# Designing a minibinder for the helical surface of ENY2

The surface of ENY2 covered by this binder is mostly helical, with hydrophobic side chains lying among many lysines and arginines. ENY2 is a transcription and mRNA export factor, here from Galloanserae.

Target sequence: MNKDAQMRATINQKLIETGERERLKDLLRAKLIECGWKDQLKAHCKDVIKEKGLEHVTVDDLVAEITPKGRALVPDSVKKELLQRIRTFLAQHANL

The starting binder, 75 residues long, met it with two helices: SEIKRAIAEVLKDIIAAELGEGSPEIIKSVILDFKGGGGDDAEEEALYEEIKEKLKAQYEAEADALYEELLKALQ

Folding the sequences together gives this model.
Amino acid sequence: MNKDAQMRATINQKLIETGERERLKDLLRAKLIECGWKDQLKAHCKDVIKEKGLEHVTVDDLVAEITPKGRALVPDSVKKELLQRIRTFLAQHANL
Amino acid sequence: SEIKRAIAEVLKDIIAAELGEGSPEIIKSVILDFKGGGGDDAEEEALYEEIKEKLKAQYEAEADALYEELLKALQ
């Protein structure tokens, strides 16, 4: 196992055993609710169907169109907050 | 640095998993609305599972872009 993989495994283990991974997931879910992520993605999904036509659109089409939008709709501030929370956690628990 | 890369990799996986869990019901509900309702419960469940598996795979396949965004945010 290379050095990067060992570091990832160590971080994951600490997050899991302390419950911090679940707290990060809960924070992300709460922030997505606050910003209307679900409603915005639903609107985009409807737009894709209207543009391609219901008789022509497939599940594969919708998946391919929806995922980049789903990723783009996560606010930069949320990503930065989650990153900072992991950094703070590791400074307190792992001397990294 | 290796710790910044590791943090970005870990968070990438957390975000991708949460998006994959949140997206399938949205796609299913829109499809069923346009078709005027679904079939029986077994058909709706099969549609949901198909969408869920494909979304999970697609978010994972696109994870490099998310990783780069997270790494950039760490500076």

All structures and binding effects described here are computed predictions that experiments would still have to confirm.

## The middle of the interface and its rim

The first mutant, I27K, replaced a helix 1 isoleucine that rested against target L62 and I66. It scored far below the starting design and could not be placed on the target with confidence. A charge was probably hard to accommodate on that hydrophobic patch.

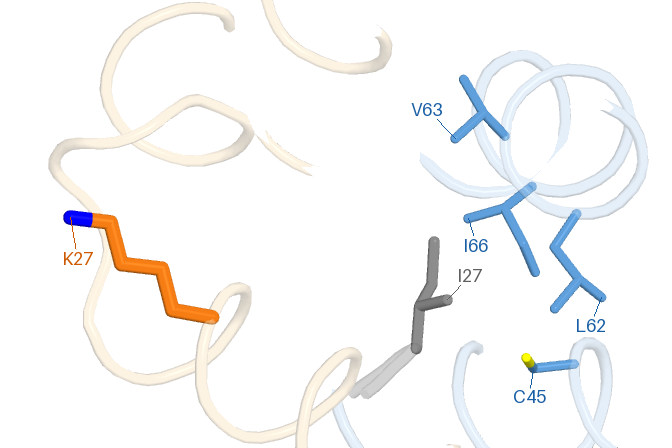
I27K laid onto the earlier pose, with the old side chain gray, the new one orange, and target C45, L62, V63 and I66 blue. In every panel, a dashed line is a polar contact in that particular model; the text follows the consensus of the predictions, so the two can differ.

R5L/I15Y changed an arginine paired with target D4 and an isoleucine touching target L28 and L82. The predicted effect was strongly negative. The salt bridge disappeared, while the tyrosine added target V74 and a hydrogen bond to the target's K79 backbone. Either the lost charge pair or the ring's bulk may have outweighed those gains.

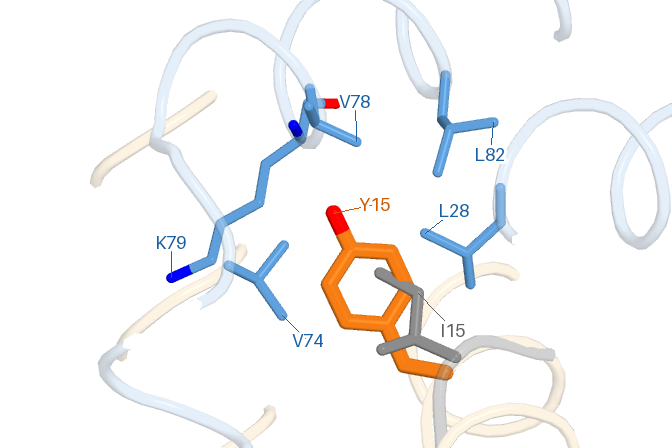
I15Y among target L28, V74, K79 and L82.

In L19S/V30L/L66Q, the original residues met target W37 and V74; K42, C45 and K46; and R71, respectively. This mutant ranked far lower, with no reliable placement. Stripping hydrophobic cover from target W37 is one possible cause, though no mutation was isolated.

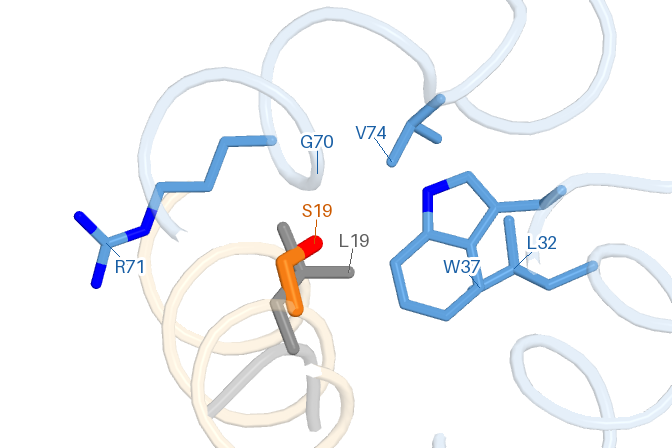
L19S near target L32, W37 and V74.

L19M/E62K revisited that leucine and reversed the charge of a glutamate bonded to target T67 and R71. It was inferior by the score. Methionine kept target W37 but traded V74 for R71, and lysine only grazed target T67. Altered packing or positive charge near the target's arginine could be responsible.

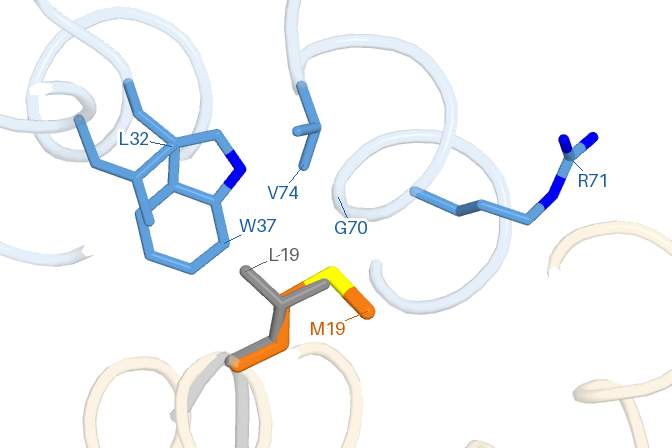
L19M beside target W37, R71 and V74.

## Along helix 2

Before K54R/L70M, the lysine touched target V63 and paired with D60, and the leucine lay against target K79 and L83. The mutant scored below the starting design. The salt bridge survived, but the new side chains let go of target V63 and L83, suggesting that even conservative swaps can cost useful packing.

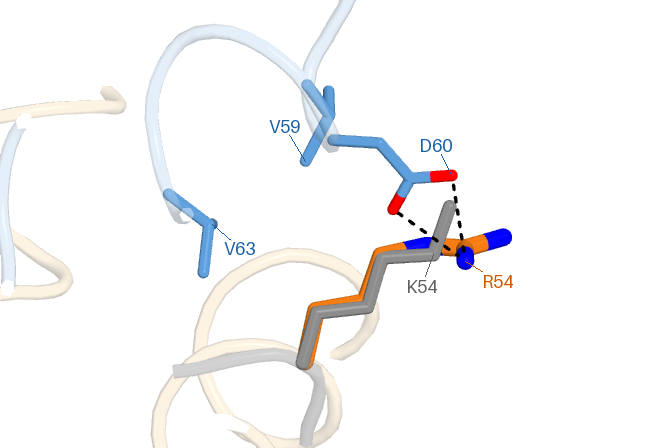
K54R with target V59, D60 and V63.

E62S changed only the glutamate that hydrogen-bonded to target T67 and paired with R71. The ranking hardly moved. Serine just brushed both partners, so those bonds apparently added little, perhaps because water competes for such groups. The starting design remained the best so far.

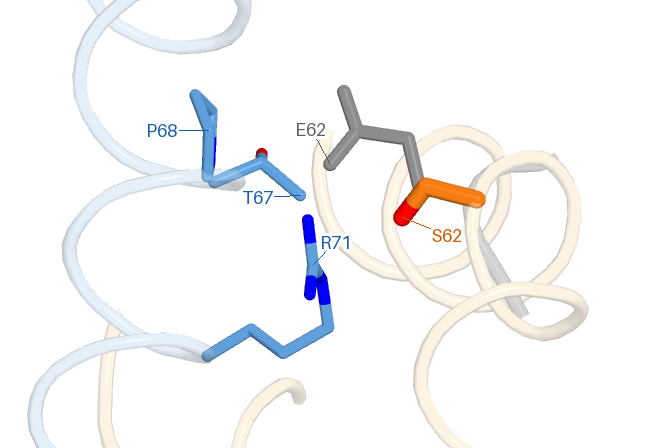
E62S facing target T67, P68 and R71.

## Helix 1 and its charged neighbors

E2T/A17E replaced a glutamate that touched target M7 near the acidic D4, and an alanine with no lasting contact. It ranked higher and became the best design so far. Threonine hydrogen-bonded to target D4, the new glutamate paired with target R21 and K25, and binder E21 also reached that lysine. Relieved repulsion and added attraction may both have helped.

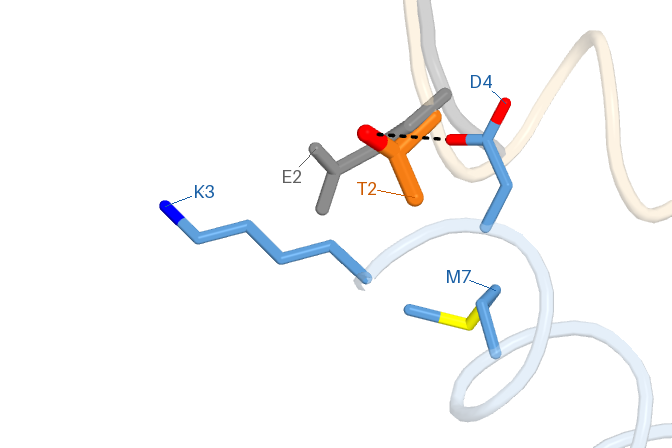
E2T next to target K3, D4 and M7.

T2H/L11Y/V30E altered the new threonine, a leucine against target L82, L83 and I86, and the valine over target K42, C45 and K46. By the score, it was far inferior. Histidine kept the bond to target D4, tyrosine exchanged target L83 for K79, and glutamate retained valine's neighbors. Putting polar groups where hydrophobic side chains had packed was plausibly costly.

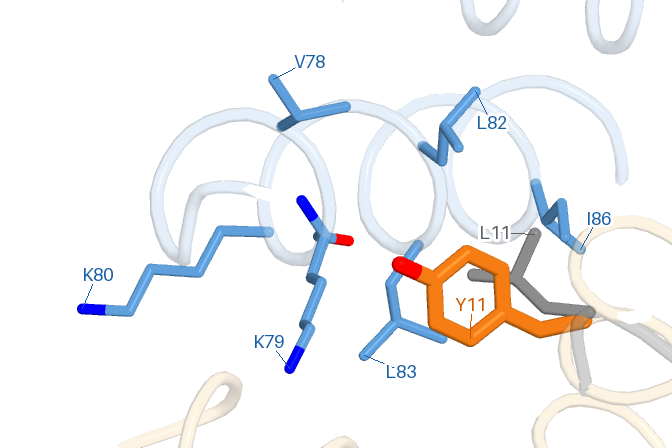
L11Y among target K79, L82, L83 and I86.

E18P/I31V/E50D changed a glutamate that touched target L28 and paired with R29, plus residues resting on target L62 and V59, respectively. Its predicted effect was negative. Proline stayed in contact without the salt bridge, and both shortened side chains nearly lost their partners. Proline may also have strained the helix.

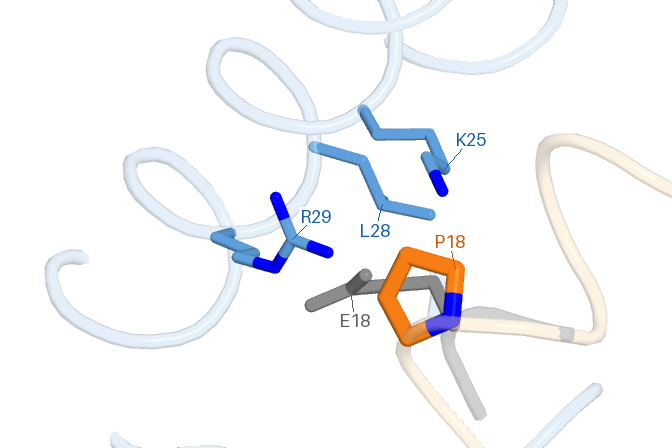
E18P beside target K25, L28 and R29.

In E9A/D13G/I27T, the glutamate had leaned on target R8, the aspartate had skimmed target R21, and the isoleucine had covered target L62 and I66. The mutant scored about level with the best design so far and was not kept. Those contacts persisted, so threonine, branched like isoleucine, seemed a workable substitute here.

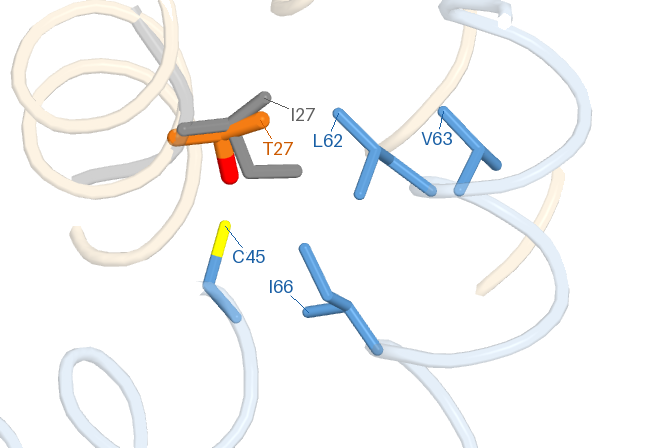
I27T with target C45, L62, V63 and I66.

A6V/G22D/F34W enlarged an alanine on target M7 and R8, a glycine just reaching target W37 and K38, and a phenylalanine on target K46, I49 and L54. It ranked about the same and was set aside. Valine added target D4 and aspartate settled against target W37, but tryptophan lost target K46 and binder T2 lost its hydrogen bond. Gains and losses may have canceled.

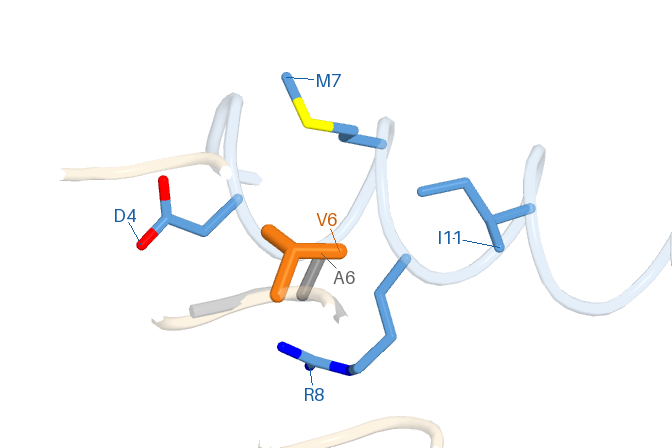
A6V near target D4, M7, R8 and I11.

## Around target W37 and I66

I27Q alone put glutamine in place of the isoleucine on target L62 and I66. It scored far below the best design so far, and no dependable pose emerged. In this setting, the amide may have lacked the hydrogen-bond partners to repay leaving water.

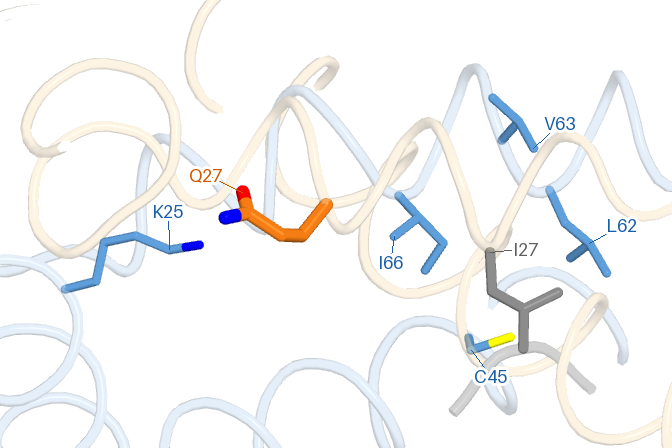
I27Q laid onto the earlier pose, near target C45, L62, V63 and I66.

E9R/G22M/Y59W replaced the glutamate on target R8, the glycine near target W37 and K38, and a tyrosine on target T67. It was superior by the score and was carried forward. Methionine spread across target R29, L32, W37 and K38, while tryptophan reached target T67, G70 and R71. The added packing probably outweighed placing arginine beside target R8, although the contributions cannot be separated.

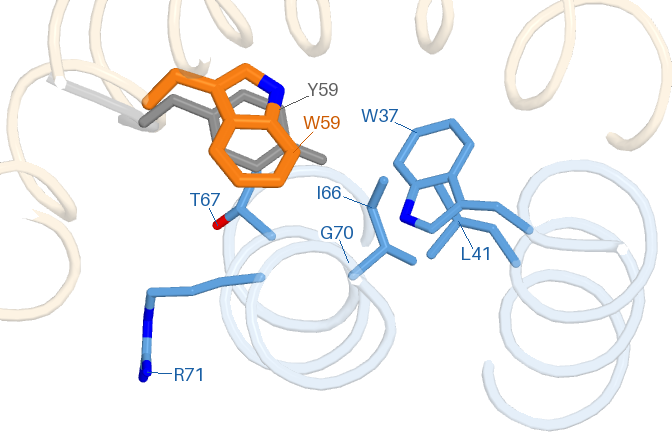
Y59W among target W37, T67, G70 and R71.

On this new background, I27Q replaced an isoleucine that now touched target C45 as well as L62 and I66. The predicted effect was positive, making this the best design so far. Glutamine retained target L62 and I66, while binder I26 gained target W37 and binder K54 gained target V59. The preceding mutations may have shifted the fit enough to accommodate an amide, but the contacts do not explain the reversal.

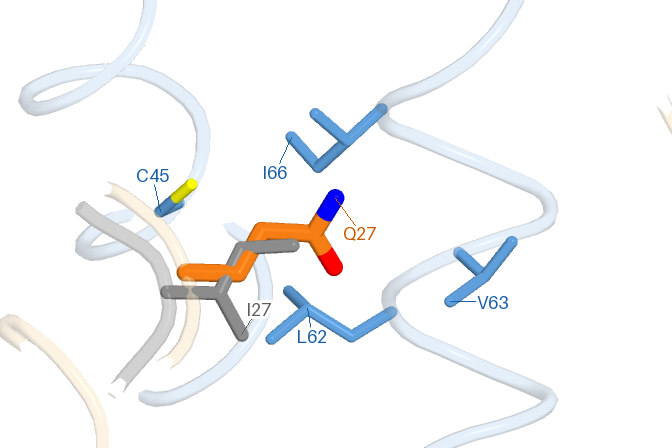
I27Q with target C45, L62, V63 and I66.

## The ends of helix 1 and other edges

E17S/F34L/A65K changed the glutamate paired with target R21 and K25, the phenylalanine on target K46, I49, K50 and L54, and an alanine on target R71. Its predicted effect was roughly neutral, and it was not adopted. Serine lost the salt bridges, leucine kept target I49 and L54, and lysine lay against the like-charged target R71. Those bridges were apparently dispensable in this combination.

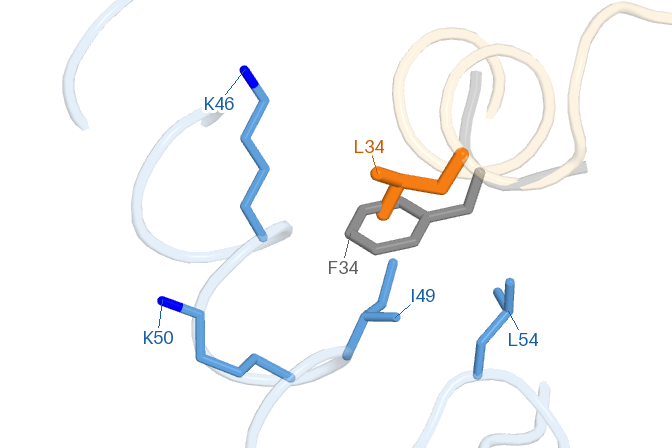
F34L beside target K46, I49, K50 and L54.

T2R/D33E/A73L replaced the threonine on target D4 and M7, an aspartate without a stable partner, and an alanine on target K80. It ranked neither clearly higher nor lower and was dropped. Arginine paired with target D4, glutamate paired with target K46, and leucine added target D76 and K79. These contacts may have been too exposed to matter.

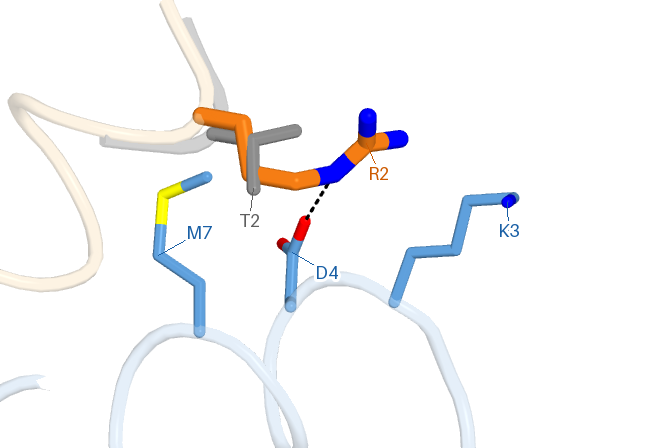
T2R facing target K3, D4 and M7.

I3L/I31L/D33E combined the same aspartate swap with changes to isoleucines on target L96 and L62, respectively. It scored on a par with the best design so far, which stood. The leucines added target M7 and I49, respectively, while glutamate only brushed target K46. Both hydrophobic sites seemed to tolerate a different shape of equal size.

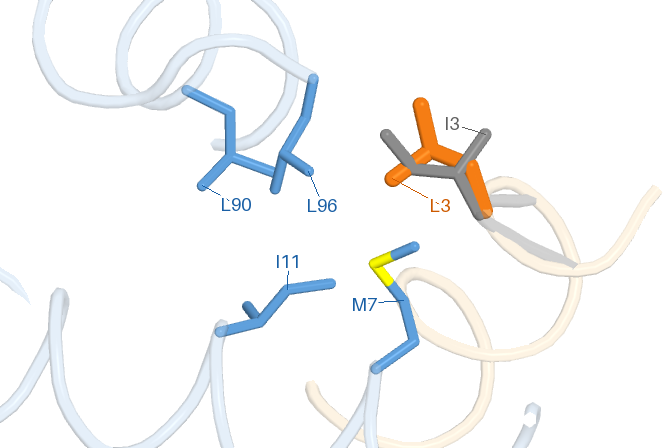
I3L among target M7, I11, L90 and L96.

T2R/D33E changed just the threonine on target D4 and M7 and the unpartnered aspartate. The ranking was essentially unchanged, and neither mutation was kept. Salt bridges to target D4 and K46 formed again, so A73L had probably not been masking a benefit from them.

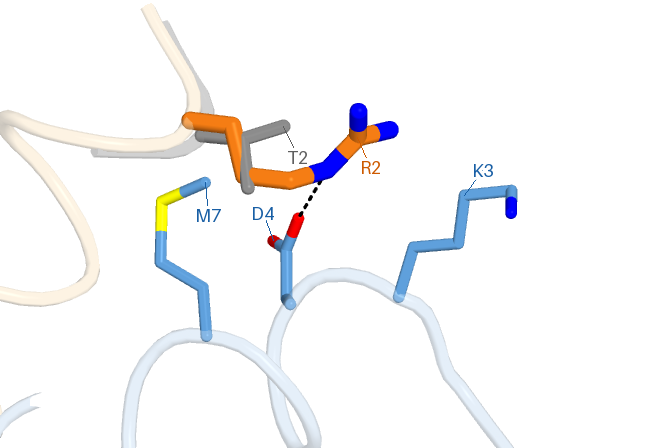
T2R alongside target K3, D4 and M7.

## What ENY2 wants from a binder

The best design overall carried E2T/E9R/A17E/G22M/I27Q/Y59W and ranked far higher than the start, with a confidently predicted interface.

Final sequence: STIKRAIARVLKDIIAEELGEMSPEIQKSVILDFKGGGGDDAEEEALYEEIKEKLKAQWEAEADALYEELLKALQ

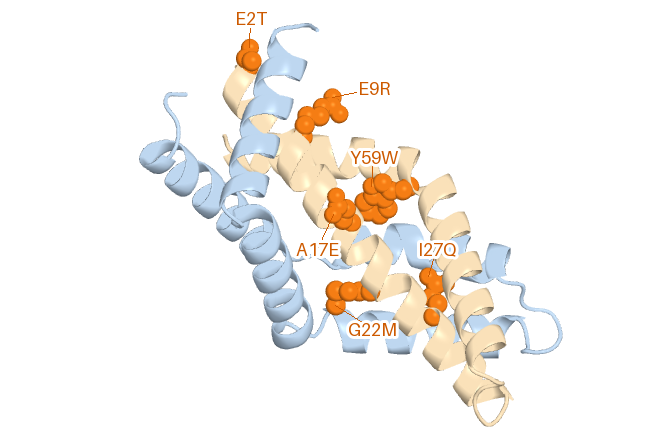
The final complex, with the target pale blue, the binder pale orange, and side chains that differ from the start as orange spheres.

The predictions favor a hydrophobic stripe along binder helix 1, through L11, I15, L19, V30 and I31, backed by packing from K54 and L70 on helix 2. Large hydrophobic residues at binder positions 22 and 59, facing target W37 and T67, were favored in combination with R9. So was a neutral hydrogen-bonding residue at position 2 together with an acid at 17, although further salt bridges at the edges brought no predicted gain.

Mutants with several changes suggest avoiding tyrosine at binder positions 11 and 15, proline at 18, and replacements for L19 or V30, without proving any one at fault. Binder position 27 appears to prefer an uncharged side chain, but the choice depends on context: the same glutamine was strongly disfavored in one design and favored in its successor.